# Editing an antibody against the DCD domain of soybean NRP-A

The target is the DCD domain of DCD domain-containing protein NRP-A from Glycine max.

Target sequence: ETIGGYIFVCNNDTMAENLQRQLFGLPPRYRDSVRTITPGLPIFLYNYSTHQLHGIFEAASFGGSNIDPTAWEDKKCPGESRFPAQVQVITRKVCEPLEEDSFRPILHHYDGPKFRLELSVPEALSLLDIFAN

Starting antibody Fv, numbered sequentially along each chain: VH: QVQLVQSGAEVKKPGASVKVSCKGSGYTFTYYDLHWVRQAPGQRLEWIGEIEIDFGIYKYNQKFKGRVTLTVDISASTAYMELSSLRSEDTAVYYCARDLDEDPSNNLEIWGQGTLVTVSS VL: DVVMTQSPLSLPVTPGEPASISCRSSQSRVSSDASKFLNWYLQKPGQSPQLLIYGLSKRLSGVPDRFSGSGSGTDFTLKISRVEAEDVGVYYCMQATYNTNTFGQGTKVEIK

Predicted starting complex, target first:
């Protein structure tokens, strides 16, 4: 099954670090899903403190585990990242962030407690279209 | 072997606060979301809120917003629920529960034994 | 805010007979995925709740196959094909939504 894009997550405390490192990370339970990311894939960043979706980024690497194991390093377990499911990113286009009400209806699990981070091709194209406006 | 063990029963006066603890064991604490649910005597289950421990995301039932604070001590594998400005209607058994790590989410698989909080003057 | 309404609230049953509990969501807009966020819990006397069914119809490991969940739109059903004495307790549906998790009032299942 071909994915069309991927959403990574941050909060107000971590957003600057994600952008400065040009590396996005998710908790271990996302390892298998993140490994499906290939270079050039559209990537977006959701800030759950503001409920805004930031973009447009793209994968600069394959998704992988512990690309930088010191990123978000666990103090009790040196050499282990708290967010080991990682991808390097570059900015494709700086856009105004989207408010949750404008993008959530596009996503799988629209009415559910959490939207799916892995995007189908139609979902990714719809997000790119909204960002273009 | 997976367990959530909660702190003991509490008796409080109106206006006080209570802090209930929930210690997880037998699993990697940060991999699962934790929820808090209460049940007043003879009443339905009522969801209080959740902590997505990995991300530090806290979600609260709007009914309790402003009176409840959820926190976590990752090094101790322990979550806390603090409810302030207690009223007699807050008398209930308070449960913590661990989410099943599945899609779809919010499936409360593992429950603590419950903590009775009694609010009386 | 979502309200979950269960019916009946009290269900006396004879062991060996089927039982059915319904649950209705007040959610006014329903996508094709909304039913997938429906759980069923059993709270036996003196115990913590236990998850039976998640994702509308998926049985948690260890739950007997006499329990089945179904539904569509805003209407959901838990069926017990042959009730056993150990099935007594209060059954709750719960719907998870974007910003809350809402339990029904409960259905007390008793042996008559």
């Amino acid at each position: 099954e071909t994915i069309g894009g991927y959403i990574f997550v941050c909060n107000n405390d971590t957003m600057a670090e994600n952008l400065q490192r040009q590396l996005f990370g998710l908790p271990p339970r996302y390892r298998d899903s993140v490994r499906t990311i290939t270079p050039g894939l559209p990537i977006f960043l959701y800030n759950y403190s503001t409920h805004q979706l930031h973009g447009i980024f793209e994968a600069a690497s394959f998704g992988g585990s512990n690309i930088d194991p010191t990123a978000w390093e666990d103090k009790k377990c040196p050499g282990e990242s708290r967010f080991p499911a990682q991808v390097q990113v570059i900015t494709r286009k700086v856009c105004e962030p989207l408010e949750e009400d404008s993008f959530r209806p596009i996503l799988h699990h629209y009415d559910g407690p959490k939207f799916r981070l892995e995007l189908s091709v139609p979902e990714a194209l719809s997000l790119l279209d909204i960002f273009a406006n | 072997q997976v367990q959530l063990v909660q702190s003991g029963a509490e008796v409080k006066k109106p206006g006080a606060s209570v802090k209930v603890s929930c210690k997880g064991s037998g699993y990697t604490f940060t991999y699962y979301d934790l929820h808090w649910v209460r049940q007043a005597p003879g009443q339905r289950l009522e969801w209080i809120g959740e902590i997505e421990i990995d991300f530090g995301i806290y979600k609260y039932n709007q009914k309790f917003k402003g009176r409840v604070t959820l926190t976590v001590d990752i090094s101790a594998s322990t979550a806390y629920m603090e409810l302030s400005s207690l009223r007699s209607e807050d008398t209930a058994v308070y449960y913590c529960a661990r989410d099943l790590d599945e899609d779809p989410s919010n499936n409360l698989e593992i429950w603590g034994q419950g903590t009775l909080v009694t609010v009386s003057s | 805010d979502v309200v979950m309404t269960q019916s009946p609230l009290s269900l006396p049953v004879t062991p060996g007979e089927p039982a059915s509990i319904s649950c209705r969501s007040s959610q006014s807009r329903v996508s094709s995925d909304a039913s997938k966020f429906l759980n069923w819990y059993l709270q036996k006397p003196g115990q913590s709740p236990q998850l039976l069914i998640y994702g509308l119809s998926k049985r948690l490991s260890g739950v007997p196959d006499r329990f089945s969940g179904s539904g569509s739109g805003t209407d959901f059903t838990l069926k017990i094909s042959r009730v056993e004495a150990e099935d007594v307790g209060v059954y709750y549906c719960m719907q998870a939504t974007y910003n809350t998790n809402t339990f029904g009032q409960g259905t007390k299942v008793e042996i008559k």

All structures and effects on binding here are a prediction model's presumably reasonable guesses, not measurements.

## Heavy-chain Gly56Ile + Ser105Leu + light-chain Thr97Phe

What happens when three small residues become larger and hydrophobic? The mutant is predicted to be severely damaging, so the starting design remains the parent for the next edits.

Originally, heavy-chain Gly56 grazes target Tyr48, while heavy-chain Ser105 and light-chain Thr97 skim the target loop around Pro113. After the edits, the model cannot place the antibody reliably. Crowding is plausible, but no single edit can be blamed.

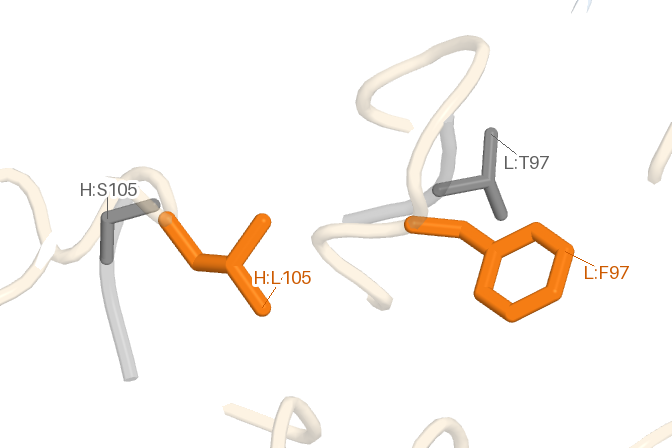
Light-chain Thr97Phe and heavy-chain Ser105Leu appear with the old binder overlaid on the new pose, old side chains gray and new ones orange; target residues, blue elsewhere, are too distant to draw. Throughout, dashed lines are the polar contacts of just the one model drawn; the discussion ignores those that don't recur across predictions.

## Heavy-chain Glu52Arg + Pro104Glu + light-chain Asp33Asn

How does changing charges in three binding loops play out? The combination is predicted to be advantageous and becomes the parent.

In CDR-H3, heavy-chain Pro104 has no lasting contact, whereas glutamate lies against target Lys114 and Arg116 and forms a salt bridge with the latter. Light-chain Asn33 turns a faint contact with target His109 into packing and a hydrogen bond. Heavy-chain Arg52 trades a salt bridge with target Lys114 for a hydrogen bond to the target Pro113 backbone, leaving like charges close together. The gains presumably outweigh that cost, though their shares are unclear.

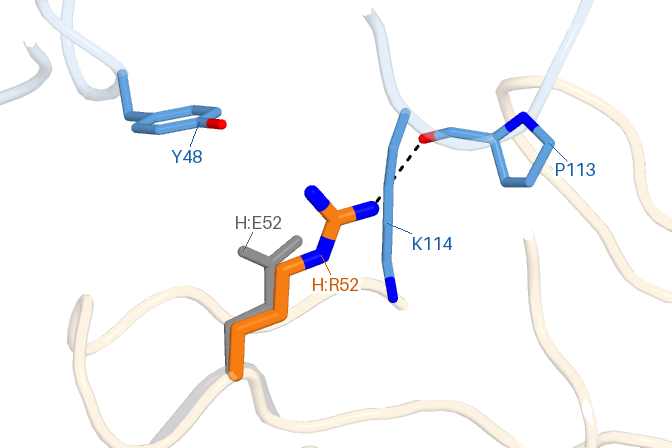
Heavy-chain Glu52Arg is shown with target Tyr48, Pro113 and Lys114.

## Heavy-chain Ser105Asp

Does another acid in CDR-H3 matter? The edit is predicted to be tolerated, with no real change, and the parent stays.

Serine's backbone hydrogen bond to target Lys114 gives way to glancing contacts with target His109 and Pro113. The aspartate finds no charged partner, and neighbouring heavy-chain Glu104 shifts its packing from target Arg116 to Arg29. Salt bridges are both gained and lost, perhaps cancelling out.

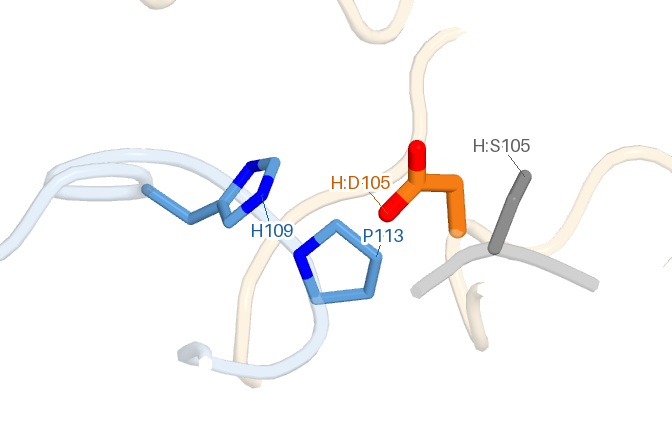
Heavy-chain Ser105Asp is shown with target His109 and Pro113.

## Heavy-chain Ser105Met

What about methionine at the same position? By the model, this mutant is less likely to bind, and it is dropped.

The backbone hydrogen bond to target Lys114 again disappears, and methionine only brushes target Pro113 and Lys114. Heavy-chain Asp33 also loses its salt bridge to target Arg29. Since aspartate loses the same hydrogen bond harmlessly, the likelier problem is a long hydrophobic side chain with little to bury itself against.

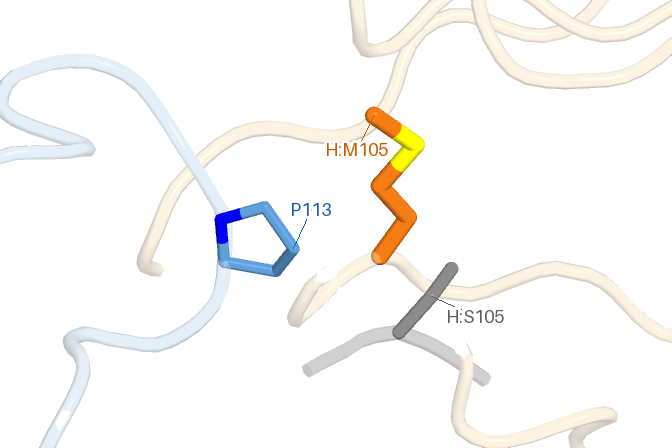
Heavy-chain Ser105Met appears beside target Pro113.

## Heavy-chain Phe55Glu

How does an acid fare in place of this CDR-H2 ring? The predicted damage is large, and the parent keeps phenylalanine.

The ring rests on target Val9, Leu26, Pro27 and Tyr30, a largely hydrophobic patch. With glutamate, no dependable binding arrangement emerges. A carboxylate probably cannot replace that packing, and burying it would mean shedding water with little compensation.

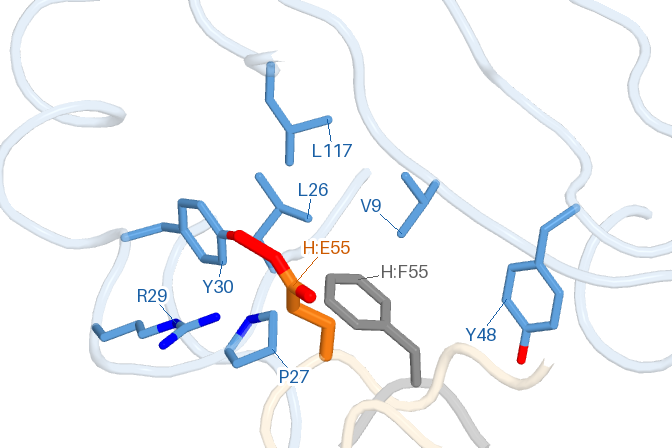
Heavy-chain Phe55Glu is shown among target residues including Val9, Leu26, Pro27 and Tyr30.

## Light-chain Asn33Arg

What does a long, positive side chain do here in CDR-L1? The model finds the mutant about as likely to bind as the parent, which is retained.

Asparagine's packing and hydrogen bond with target His109 are replaced by arginine's contact with target Tyr110. Heavy-chain Glu104 picks up a hydrogen bond to that histidine, which may compensate.

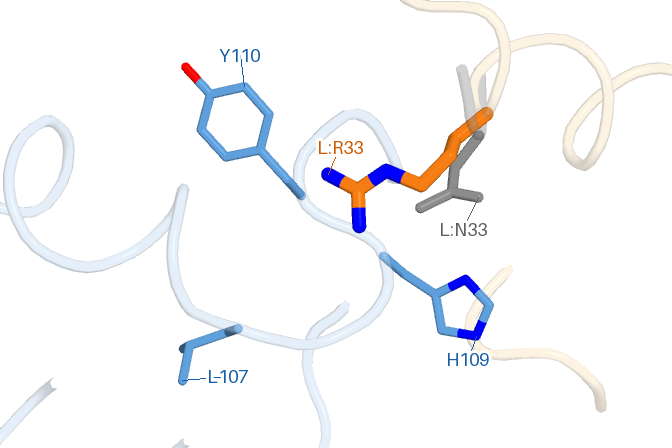
Light-chain Asn33Arg appears with target Leu107, His109 and Tyr110, the old binder overlaid on the new pose.

## Heavy-chain Arg52Gln

Does removing this CDR-H2 charge make a difference? The edit is predicted to be neutral and is not carried forward.

Glutamine loses arginine's hydrogen bond to the target Pro113 backbone and scarcely reaches target Lys114. It also removes a positive charge beside that lysine, so lost contact and relieved repulsion may balance. Arginine itself seems dispensable.

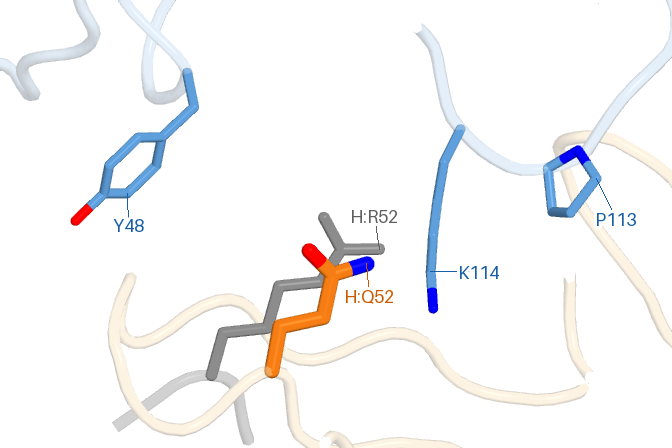
Heavy-chain Arg52Gln is shown with target Tyr48, Pro113 and Lys114.

## Heavy-chain Glu104Tyr

What if this CDR-H3 acid becomes aromatic? The change is predicted to be damaging, so glutamate stays.

Tyrosine lies against target His109 and Arg116 but cannot form glutamate's salt bridge, and the packing with target Lys114 goes. Heavy-chain Asp33 also loses its pairing with target Arg29. A neutral ring appears less suited to this basic surface.

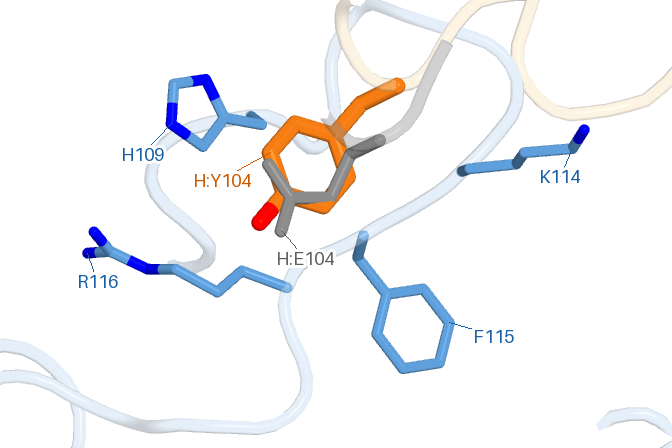
Heavy-chain Glu104Tyr is shown with target His109, Lys114, Phe115 and Arg116.

## Heavy-chain Glu104Asp

And if the charge stays but the side chain shortens? This mutant is far less likely to bind, by the model, and is set aside.

Aspartate still meets target Lys114 but loses Arg116 altogether. Further away, heavy-chain Phe55 loses contact with target Leu26 and Tyr30, while CDR-H1 gains contacts with target Glu80 and Ser81. One methylene less seems to shift the whole antibody, suggesting that reach matters as well as charge.

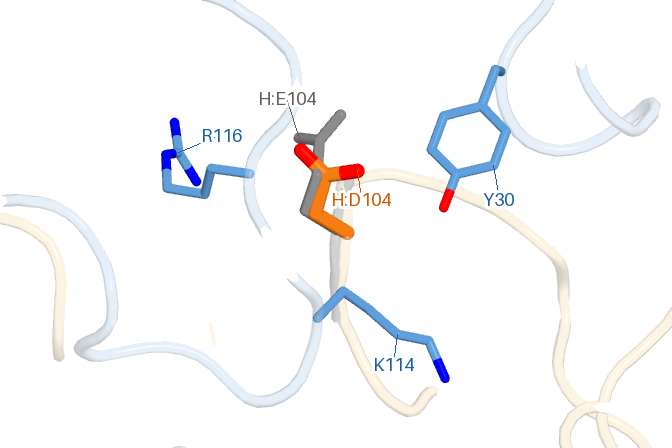
Heavy-chain Glu104Asp appears with target Tyr30, Lys114 and Arg116, the old binder overlaid on the new pose.

## Light-chain Tyr98Arg

How does arginine compare with tyrosine in CDR-L3? It is predicted to be advantageous, and this mutant becomes the parent.

Tyrosine makes backbone-to-backbone hydrogen bonds with target Asp111 and Gly112. Arginine keeps the first, adds a salt bridge to target Asp101 and lies against target Arg104 despite their like charges. Putting the side chain to use probably explains the gain, perhaps helped by new contacts between heavy-chain Glu104 and target His109.

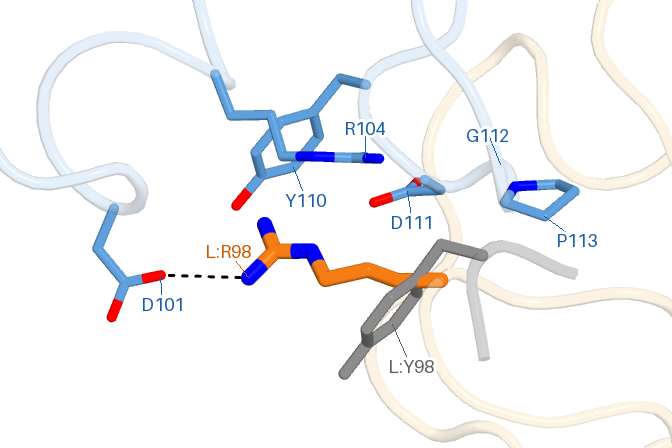
Light-chain Tyr98Arg is shown with target residues including Asp101, Arg104, Asp111 and Gly112.

## Heavy-chain Tyr58Lys + Asp101Asn + light-chain Val30Leu

What comes of adding a lysine, neutralising an acid and enlarging a valine? The model predicts a slight advantage, and all three edits enter the parent.

Heavy-chain position 58 has no persistent target contact either way, and light-chain position 30 only grazes target Asp111 in both forms. Heavy-chain Asn101 gives up aspartate's salt bridge to target Arg29. These contacts do not explain the small gain.

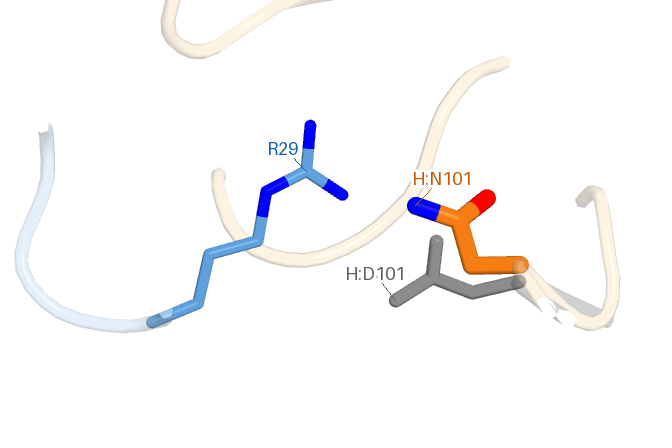
Heavy-chain Asp101Asn appears beside target Arg29.

## Heavy-chain Glu109Asp + light-chain Leu56Gly + Thr100Ser

Does trimming side chains in CDR-H3, CDR-L2 and CDR-L3 matter? Together the edits are predicted to be tolerated without benefit, leaving the parent unchanged.

None of these positions holds a contact with the target before or after. Elsewhere, heavy-chain Tyr31 loses packing with target Pro28 and Arg29 while new hydrogen bonds appear, apparently an even exchange.

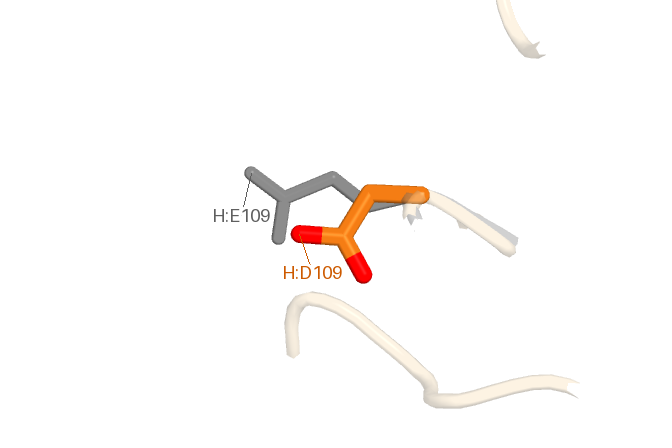
Heavy-chain Glu109Asp is shown with no target residue near enough to draw.

## Light-chain Phe37His

What does a more polar ring do in CDR-L1? Predicted binding is essentially unchanged, and phenylalanine is kept.

Phenylalanine covers target His109, Gly112 and Pro113. Histidine retains the last two and adds a hydrogen bond to target Asp111. Either flat ring seems able to rest against this glycine-proline stretch.

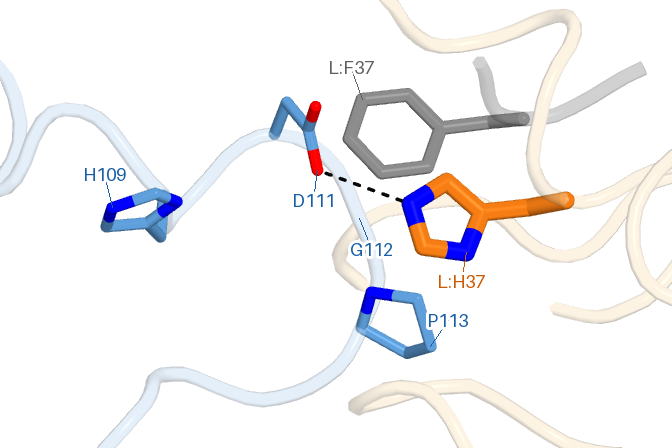
Light-chain Phe37His is shown with target His109, Asp111, Gly112 and Pro113.

## Heavy-chain Asn101Trp + Glu104Asp + light-chain Arg98Gln

How do these edits to both CDR3 loops combine? By the model, the mutant is much less likely to bind, and the parent stands.

In the parent, heavy-chain Glu104 touches target His109, Lys114, Phe115 and Arg116, light-chain Arg98 pairs with target Asp101, and heavy-chain Asn101 skims target Arg29. The mutant yields no trustworthy complex. Heavy-chain Glu104Asp is a suspect, given its effect alone, but tryptophan's bulk and the lost arginine charge may contribute.

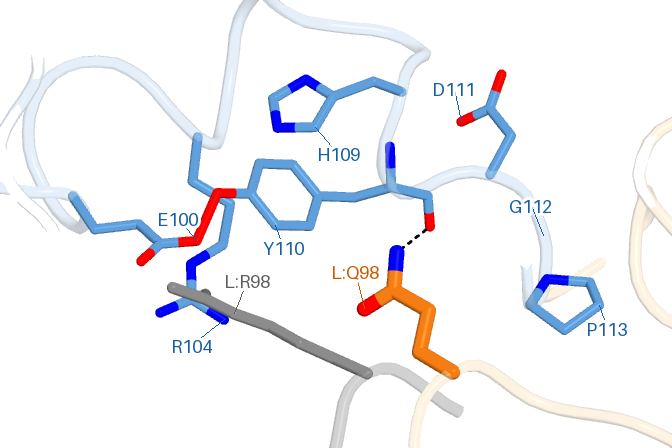
Light-chain Arg98Gln is shown with target residues including Glu100, Asp101, Arg104 and Asp111.

## Light-chain Asn99Tyr

What follows from placing a ring beside light-chain Arg98? The edit is predicted to be probably damaging and is not kept.

Asparagine makes no stable contact, and tyrosine only just reaches target Asp101. Meanwhile, light-chain Arg98 loses its backbone hydrogen bond to target Asp111, and heavy-chain Glu104 swaps its bond to target His109 for a backbone bond to Lys114. The ring may unsettle its loop while adding little.

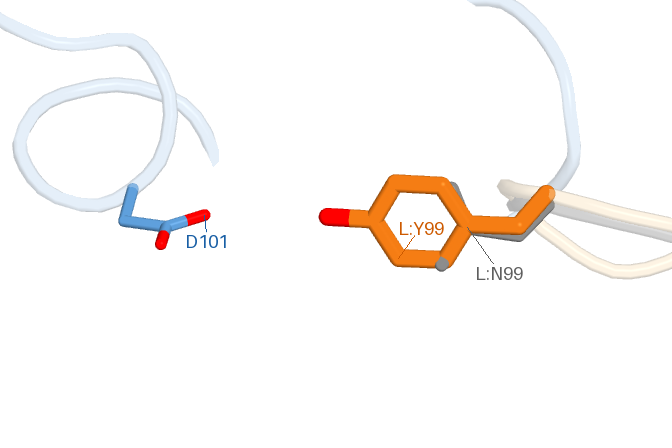
Light-chain Asn99Tyr appears beside target Asp101.

## Heavy-chain Glu104Tyr + light-chain Ser31Arg + Arg98Trp

What if two charged residues turn aromatic while CDR-L1 gains an arginine? The model rates this mutant less likely to bind, so the parent remains.

Light-chain Arg31 turns serine's faint contact with target Asp111 into a salt bridge and also meets target Tyr110. Heavy-chain Tyr104 keeps glutamate's packing partners but exchanges the hydrogen bond to target His109 for a backbone bond to Lys114. Light-chain Trp98 holds only the backbone bond to target Asp111, losing target Glu100, Asp101 and Arg104. Both aromatic edits are plausible causes, since tyrosine does worse than the charged residue at each position. The arginine edit cannot be judged separately.

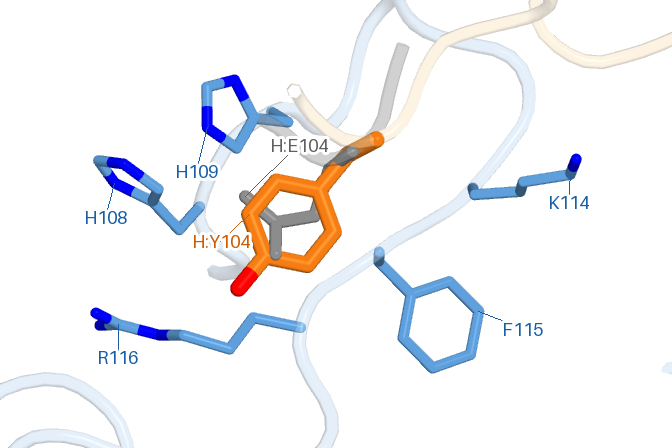
Heavy-chain Glu104Tyr is shown with target His108, His109, Lys114, Phe115 and Arg116.

## The edits carried forward

The best design carries heavy-chain Glu52Arg + Tyr58Lys + Asp101Asn + Pro104Glu and light-chain Val30Leu + Asp33Asn + Tyr98Arg. By the model, it is far more likely to bind than the starting antibody, although confidence in its interface is moderate.

Final sequence: VH: QVQLVQSGAEVKKPGASVKVSCKGSGYTFTYYDLHWVRQAPGQRLEWIGEIRIDFGIKKYNQKFKGRVTLTVDISASTAYMELSSLRSEDTAVYYCARDLNEDESNNLEIWGQGTLVTVSS VL: DVVMTQSPLSLPVTPGEPASISCRSSQSRLSSNASKFLNWYLQKPGQSPQLLIYGLSKRLSGVPDRFSGSGSGTDFTLKISRVEAEDVGVYYCMQATRNTNTFGQGTKVEIK

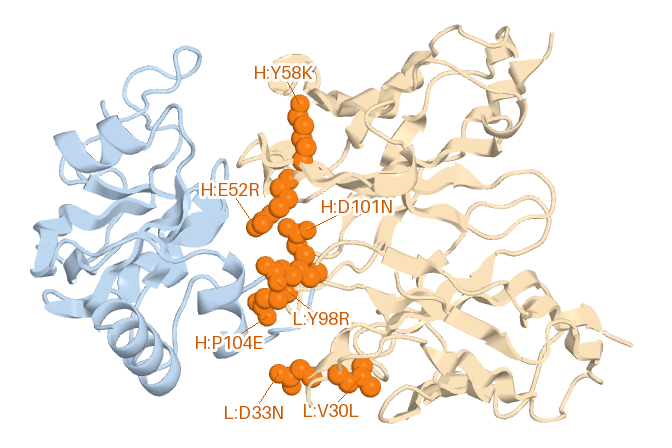
The whole final complex shows the target in pale blue and the binder in pale orange, with side chains that differ from the start as orange spheres.

## What this target wants from a binder

The predictions most clearly favor three side chains. Heavy-chain Phe55 supplies a hydrophobic ring for target Val9, Leu26, Pro27 and Tyr30. Light-chain Arg98 supplies a long positive side chain for target Asp101. Heavy-chain Glu104 spans target His109 and Lys114 through Arg116. Its salt bridge to Arg116 is absent from the final model, so its value may lie in reach and general charge matching more than in one bond.

Around these, the modelled interface uses heavy-chain acids: Asp33 and Asp54 pair with target Arg29, and Asp33, Glu50 and Asp99 with target Lys114, though none is tested by an edit. A flat ring at light-chain 37, phenylalanine or histidine, covers target Gly112 and Pro113. Heavy-chain 52 and light-chain 33 each accept another polar side chain.

The predictions favor avoiding an acid at heavy-chain 55, a shorter acid or a ring at heavy-chain 104, hydrophobic bulk at heavy-chain 105, and aromatics at light-chain 98 and probably 99.